The target was an anti-sigma factor antagonist from Alteromonadaceae. Its binding site was a largely helical surface, with exposed leucine and valine side chains bordered by polar and charged residues.

Target sequence: MKISTQALPQNELLISIEGEFDALGCQSTKNEWDAISTQDNQLDIVLDLSATTFLDSSGVGAIVFLFKRIRAKRGSMKICGANGQPLELLDLLRVHRAIPITSSLHH

The binder was a nanobody, numbered here sequentially along its chain, with this starting sequence: QVQLVESGGGLVQPGGRLRLSCAASGFTGFILQDQWYRQSPGTERELVAAIAFVDDETDYGDSVKGRFTISRDNAKTTVYLEMNSLKPEDTATYYCSARQDFKLYWGRGTQVTVSS

In the starting complex, binder Phe30 and Leu32 of CDR1 covered target Ser57, Val60, Gly61 and Leu93. In CDR2, Phe53 and Val54 met target Val64, while Asp59 formed salt bridges with target Arg94 and Arg97. In CDR3, Asp101 hydrogen-bonded to target Ser57, and Phe102 lay against the target helix bearing Leu89 and Leu92. Nothing here was measured; all structures and outcomes were predicted. Each candidate was compared with the parent sequence, meaning the best design up to that point.

R99F+Q100H, in CDR3, seemed to diminish predicted affinity greatly. Binder Arg99 had rested on target Leu92, and Gln100 had grazed target Ser57. Although phenylalanine is a natural partner for leucine, the candidate could not be placed reliably on the target, leaving no new contacts to interpret.

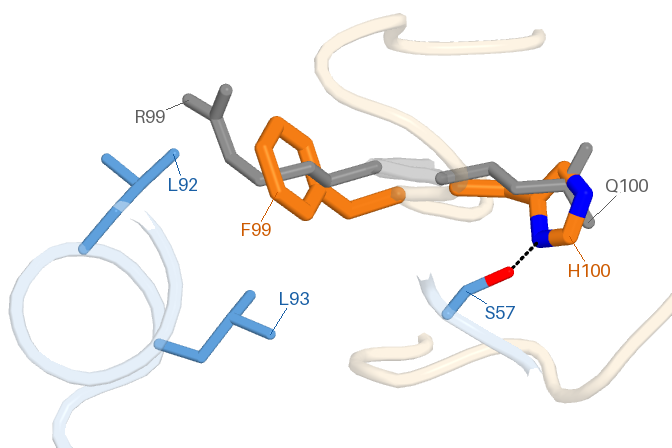
R99F+Q100H, with old side chains in gray, new ones in orange, and target Ser57, Leu92 and Leu93 in blue. Here and below, any dashes link polar atoms that lie close in one sampled model; the discussion ignores those that don't recur across predictions.

Following A52Y+F53I, in CDR2, the modelled complex was more stable. Binder Ala52 had made no consistent contact, whereas Tyr52 reached target Leu93 and Arg94. Binder Ile53 only brushed target Val60 and Val64, giving up the firmer contact of Phe53 with Val64. Elsewhere in the binder, Asp55 gained a salt bridge to target Arg71, Thr58 a backbone hydrogen bond to target Arg97, and Phe30 contact with target Ser57. The tyrosine may have filled vacant space while the smaller isoleucine let the loop settle, but their effects were not separated. This candidate became the parent sequence.

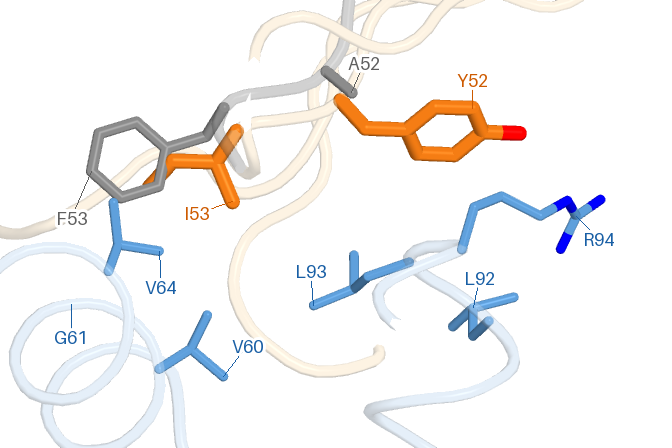
A52Y+F53I beside target Val60, Val64, Leu93 and Arg94.

With R99F+D101N on the binder, computed affinity fell far below that of the parent sequence. Binder Arg99 had contacted target Leu92, and Asp101 had hydrogen-bonded to the backbone and side chain of target Ser57 while lying near the like-charged target Asp56. A neutral amide might ease that repulsion but also weaken the hydrogen bonds. No dependable model of the complex emerged to test either idea.

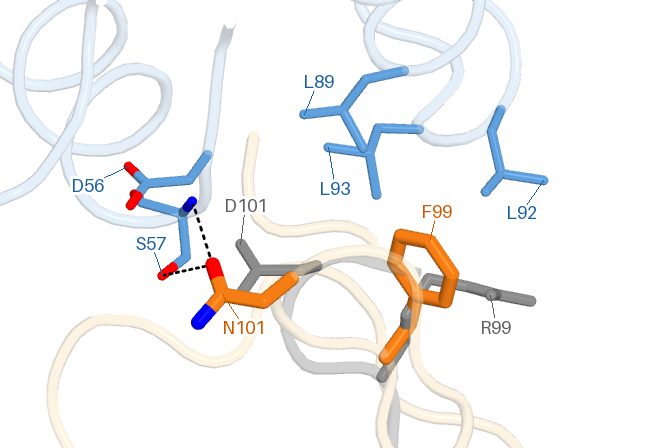
R99F+D101N near target Asp56, Ser57 and Leu92.

The predicted outcome of F30Y+R99F was a loss of binding. Binder Tyr30 still touched target Ser57 and Gly61 but no longer Ser58, while Phe99 met target Leu92 as arginine had. Binder Phe102 exchanged target Leu89 for Phe54, and binder Asp55 and Asp101 lost their packing against target Ala98 and Asp56, respectively. The new rings apparently added little to offset these losses.

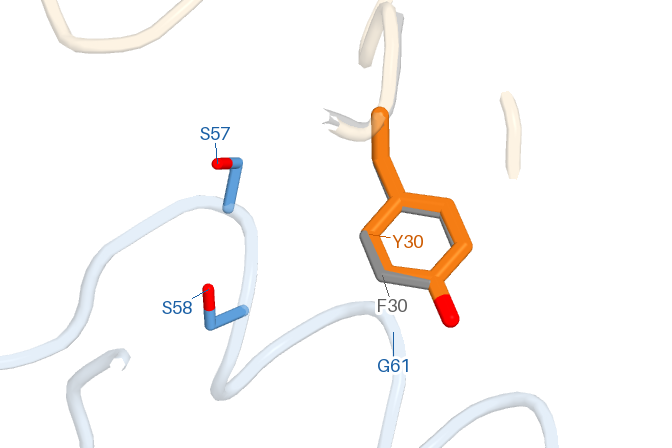
F30Y with target Ser57, Ser58 and Gly61.

Binding under Q33M+R99F was predicted to be greatly improved. In CDR1, Met33 only skimmed target Leu93, just as Gln33 had. Binder Phe99, however, now lay across target Leu89 as well as Leu92. Binder Phe102 traded target Leu92 for Phe54, and binder Asp101 stopped packing against target Asp56.

A nonpolar ring plausibly suited these leucines better than a charged arginine, yet every earlier candidate containing R99F had fared worse. Met33 may have helped to seat the ring, although its own contacts did not explain the gain and neither substitution was tested alone. Both were carried forward into the new parent sequence.

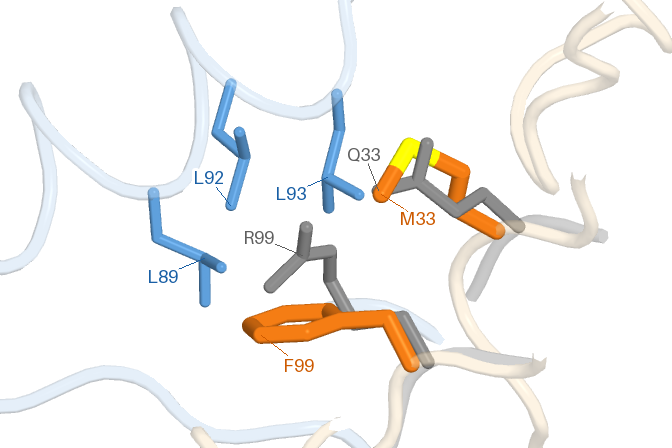
Q33M+R99F beside target Leu89, Leu92 and Leu93.

Against the target, F30D+F102L made for a worse binder in the prediction. Binder Asp30 scarcely reached target Ser57 and Gly61, which Phe30 had covered. Binder Leu102 kept target Phe54 and Leu89 but exchanged Gln85 for Asp56, and binder Val54 lost target Val95 and Ile99. Glycine leaves a shallow patch on a helix where a ring can lie, and a short carboxylate was probably a poor replacement there.

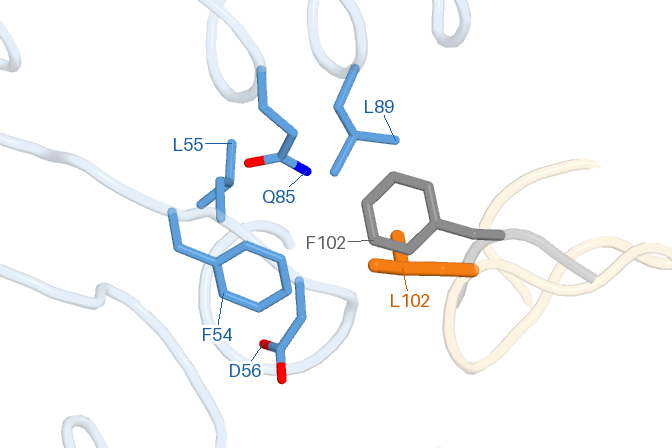
F102L among target Phe54, Asp56, Gln85 and Leu89.

M33L+Y52G appeared to reduce computed affinity sharply, and no credible binding geometry was found. Glycine removed the binder ring that had rested on target Leu93 and Arg94, and may also have loosened CDR2. Binder Met33 had had little contact with the target, but an indirect cost from the branched leucine remained possible.

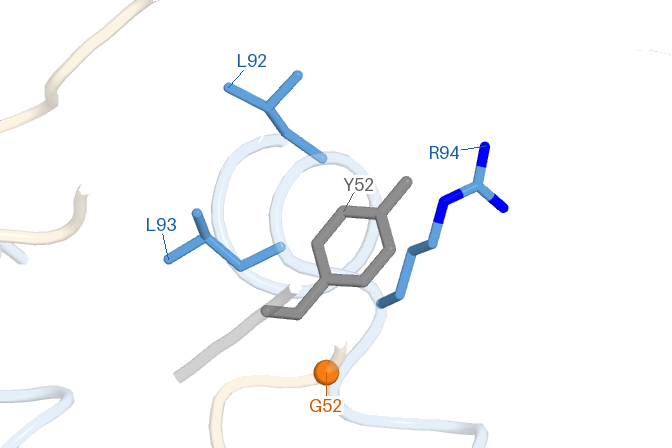
Y52G near target Leu92, Leu93 and Arg94.

Following Y52K+I53L, the complex was predicted to be far less stable, and its arrangement was uncertain. Lysine put a positive charge where binder Tyr52 had met target Leu93 and Arg94, so repulsion by the arginine could have compounded the loss of the ring. Binder Ile53 had touched target Val60 and Val64 only lightly, though its replacement could also have mattered.

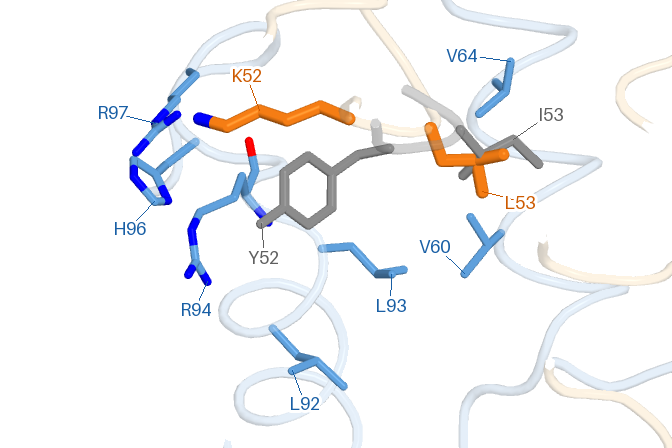
Y52K+I53L laid onto the pose of the parent sequence, with target Val60, Val64, Leu93 and Arg94.

With Q100N+F102L on the binder, predicted affinity decreased relative to the parent sequence. The shorter Asn100 lost the marginal contact of Gln100 with target Ser57, and Leu102 again met target Asp56 in place of Gln85. In CDR2, Val54 lost target Val95 and Ile99, and Asp55 lost target Phe67. These distant losses suggested that changes in CDR3 could alter how the whole nanobody sat.

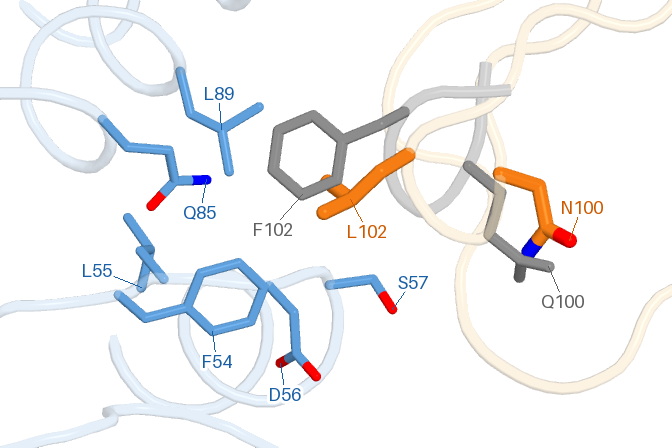
Q100N+F102L with target Phe54, Asp56, Ser57, Gln85 and Leu89.

The outcome of Y52L+V54L was a large loss of predicted binding, with no well-defined complex. Binder Tyr52 had covered target Leu93 and Arg94, while binder Val54 had nestled among target Val64, Val95 and Ile99. Both replacements were hydrophobic, so shape may have been the difficulty: leucine lacks the flat face of tyrosine and needs more room than valine.

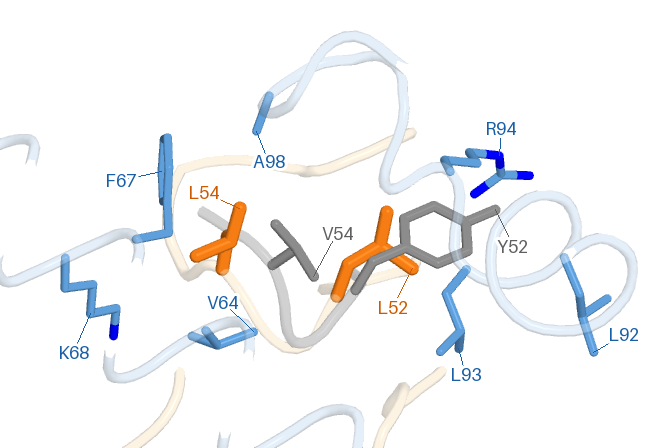
Y52L+V54L near target Val64, Phe67, Leu93 and Arg94.

Modelled binding under M33L+F102L was severely impaired. Binder Met33 had lain just within reach of target Leu93, and Phe102 had contacted target Phe54, Gln85 and Leu89, but the new side chains could not be located with confidence. Earlier candidates with Leu102 had still given defined complexes, which hinted that Met33 mattered more than its slight contact implied.

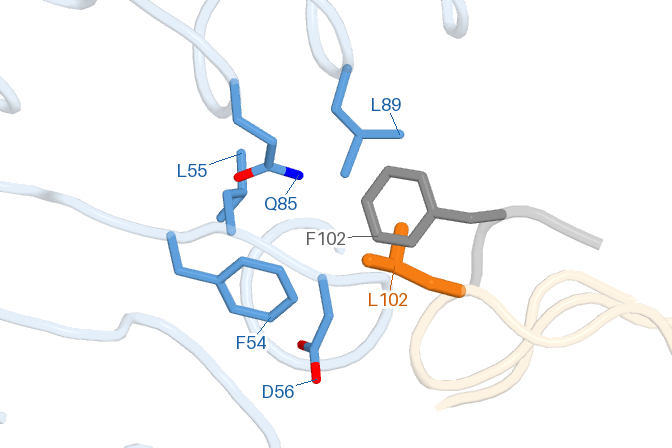
F102L beside target Phe54, Leu55, Gln85 and Leu89.

Against the target, Y52D+F102L was expected to make for a much worse binder. Aspartate at binder position 52 might in principle have paired with target Arg94, but no trustworthy complex supported this. The candidate had given up the ring on target Leu93 and Arg94 along with the ring on target Phe54, Gln85 and Leu89, probably sacrificing too much packing surface.

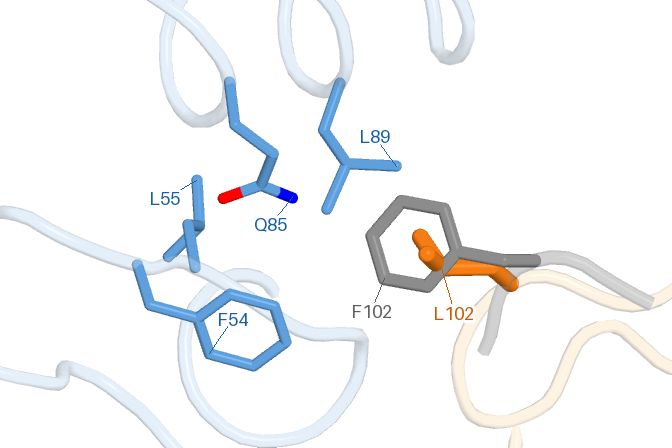
F102L with target Phe54, Gln85 and Leu89.

F99W+F102H seemed to weaken predicted affinity greatly. Binder Trp99 lay on target Leu89 and Leu92 as Phe99 had, gaining no new partner for its extra bulk. Binder His102 lost target Leu89 and only grazed Phe54 and Gln85. The contacts pointed to the smaller, more polar histidine as the likelier cause, without excluding a cost from tryptophan.

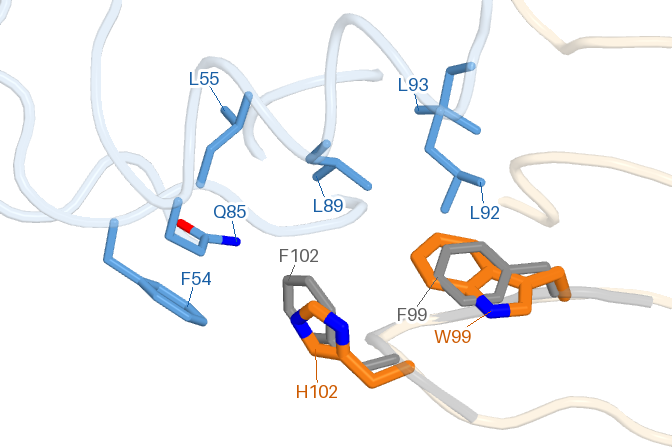
F99W+F102H among target Phe54, Gln85, Leu89 and Leu92.

Following F99I+F102W, the computed complex was much less stable and had no reliable geometry. The phenylalanines of CDR3 had together spanned target Phe54, Gln85, Leu89 and Leu92. Shrinking one and enlarging the other preserved their hydrophobic character, so this patch presumably required a particular fit as well.

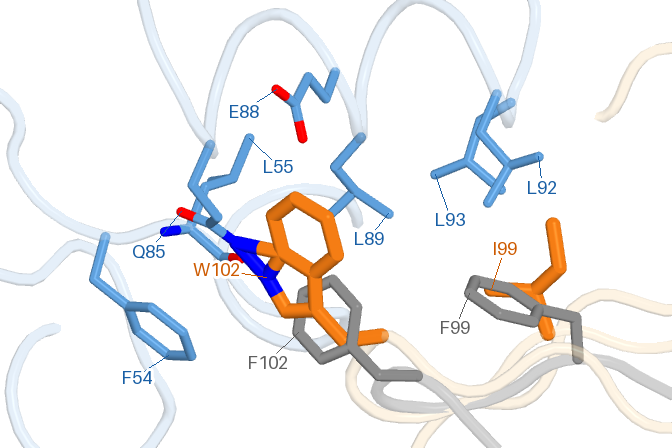
F99I+F102W near target Phe54, Gln85, Leu89 and Leu92.

With F30N+D101H on the binder, modelled affinity dropped below that of the parent sequence. Binder Asn30 made only glancing contact with target Ser57 and Gly61. Binder His101 removed the like-charge pairing with target Asp56, but offered only a backbone hydrogen bond to target Ser57 in place of the aspartate's bonds. Binder Tyr52 gained a hydrogen bond to target Arg94, while binder Val54 and Asp55 lost target Val95 and Phe67, respectively. The losses apparently outweighed any electrostatic relief.

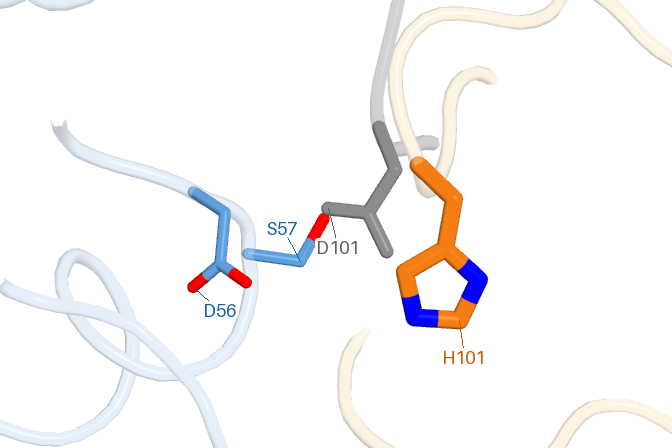
D101H beside target Asp56 and Ser57.

The computed outcome of D59E+Q100N was a large loss of binding. Binder Glu59 kept the salt bridges to target Arg94 and Arg97 and added packing against the latter, but binder Thr58 lost its backbone hydrogen bond to that arginine. Binder Asn100 again fell short of target Ser57. The longer acid may have displaced target Arg97, although these modest changes did not fully explain so large a decline.

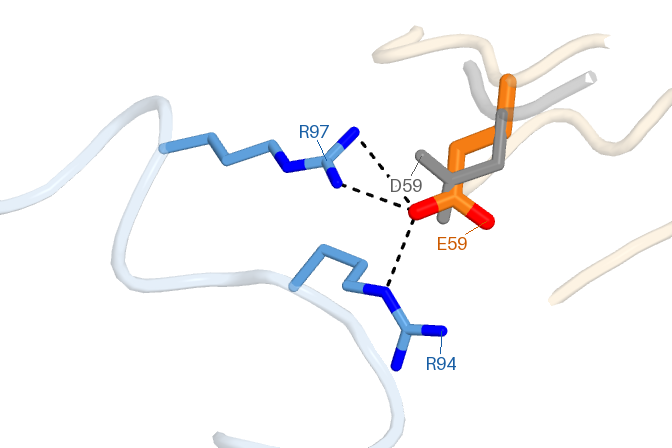
D59E with target Arg94 and Arg97.

Binding under F30T+V54A was predicted to be greatly impaired. Binder Thr30 hardly reached target Ser57 and Gly61, and binder Ala54 retained target Val95 but lost Val64 and Ile99. Binder Phe99 also parted from target Leu89. Trimming both side chains probably left the interface too loosely packed.

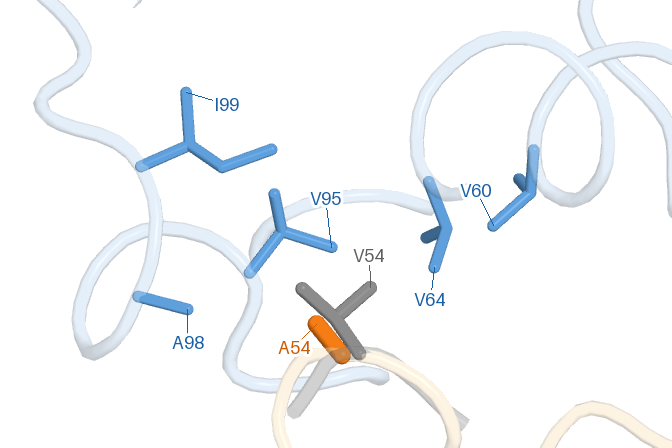
V54A among target Val64, Val95 and Ile99.

The best design overall therefore carried Q33M+A52Y+F53I+R99F. It was predicted to bind far better than the starting nanobody, and its interface was modelled with confidence.

Final sequence: QVQLVESGGGLVQPGGRLRLSCAASGFTGFILMDQWYRQSPGTERELVAAIYIVDDETDYGDSVKGRFTISRDNAKTTVYLEMNSLKPEDTATYYCSAFQDFKLYWGRGTQVTVSS

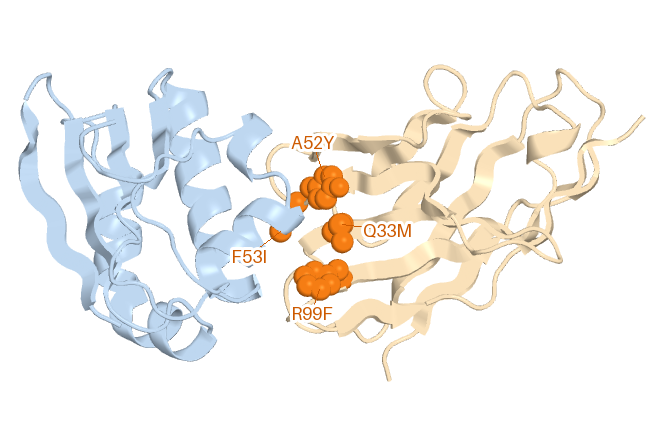
The whole final complex, with the target in pale blue, the binder in pale orange, and side chains that differ from the start as orange spheres.

The predictions favored a binder that covered the target's nonpolar surface with closely fitting side chains. Binder Tyr52 lay over target Leu93 and Arg94, Phe99 over target Leu89 and Leu92, Phe102 over target Phe54, Gln85 and Leu89, and Phe30 over target Ser57 and Gly61. The binder's aliphatic Leu32 and compact Val54 completed the packing. Phe99 was favored only together with Met33, and Tyr52 entered together with Ile53, so the evidence supported keeping these as pairs.

Around this core, the favored design set binder Asp55 against target Arg71 and binder Asp59 against target Arg94 and Arg97, with hydrogen bonds from the binder's Thr58 backbone to target Arg97 and from binder Asp101 to target Ser57. Because substitutions always came in pairs, preferences at single positions remained inferences. Within that limit, the predictions argued against small polar residues at binder position 30, nonaromatic residues at 52, leucine at 33, and any resizing of Val54 or Phe102. They also disfavored candidates that lengthened Asp59, shortened Gln100 or replaced Asp101, despite the like charge beside that last residue.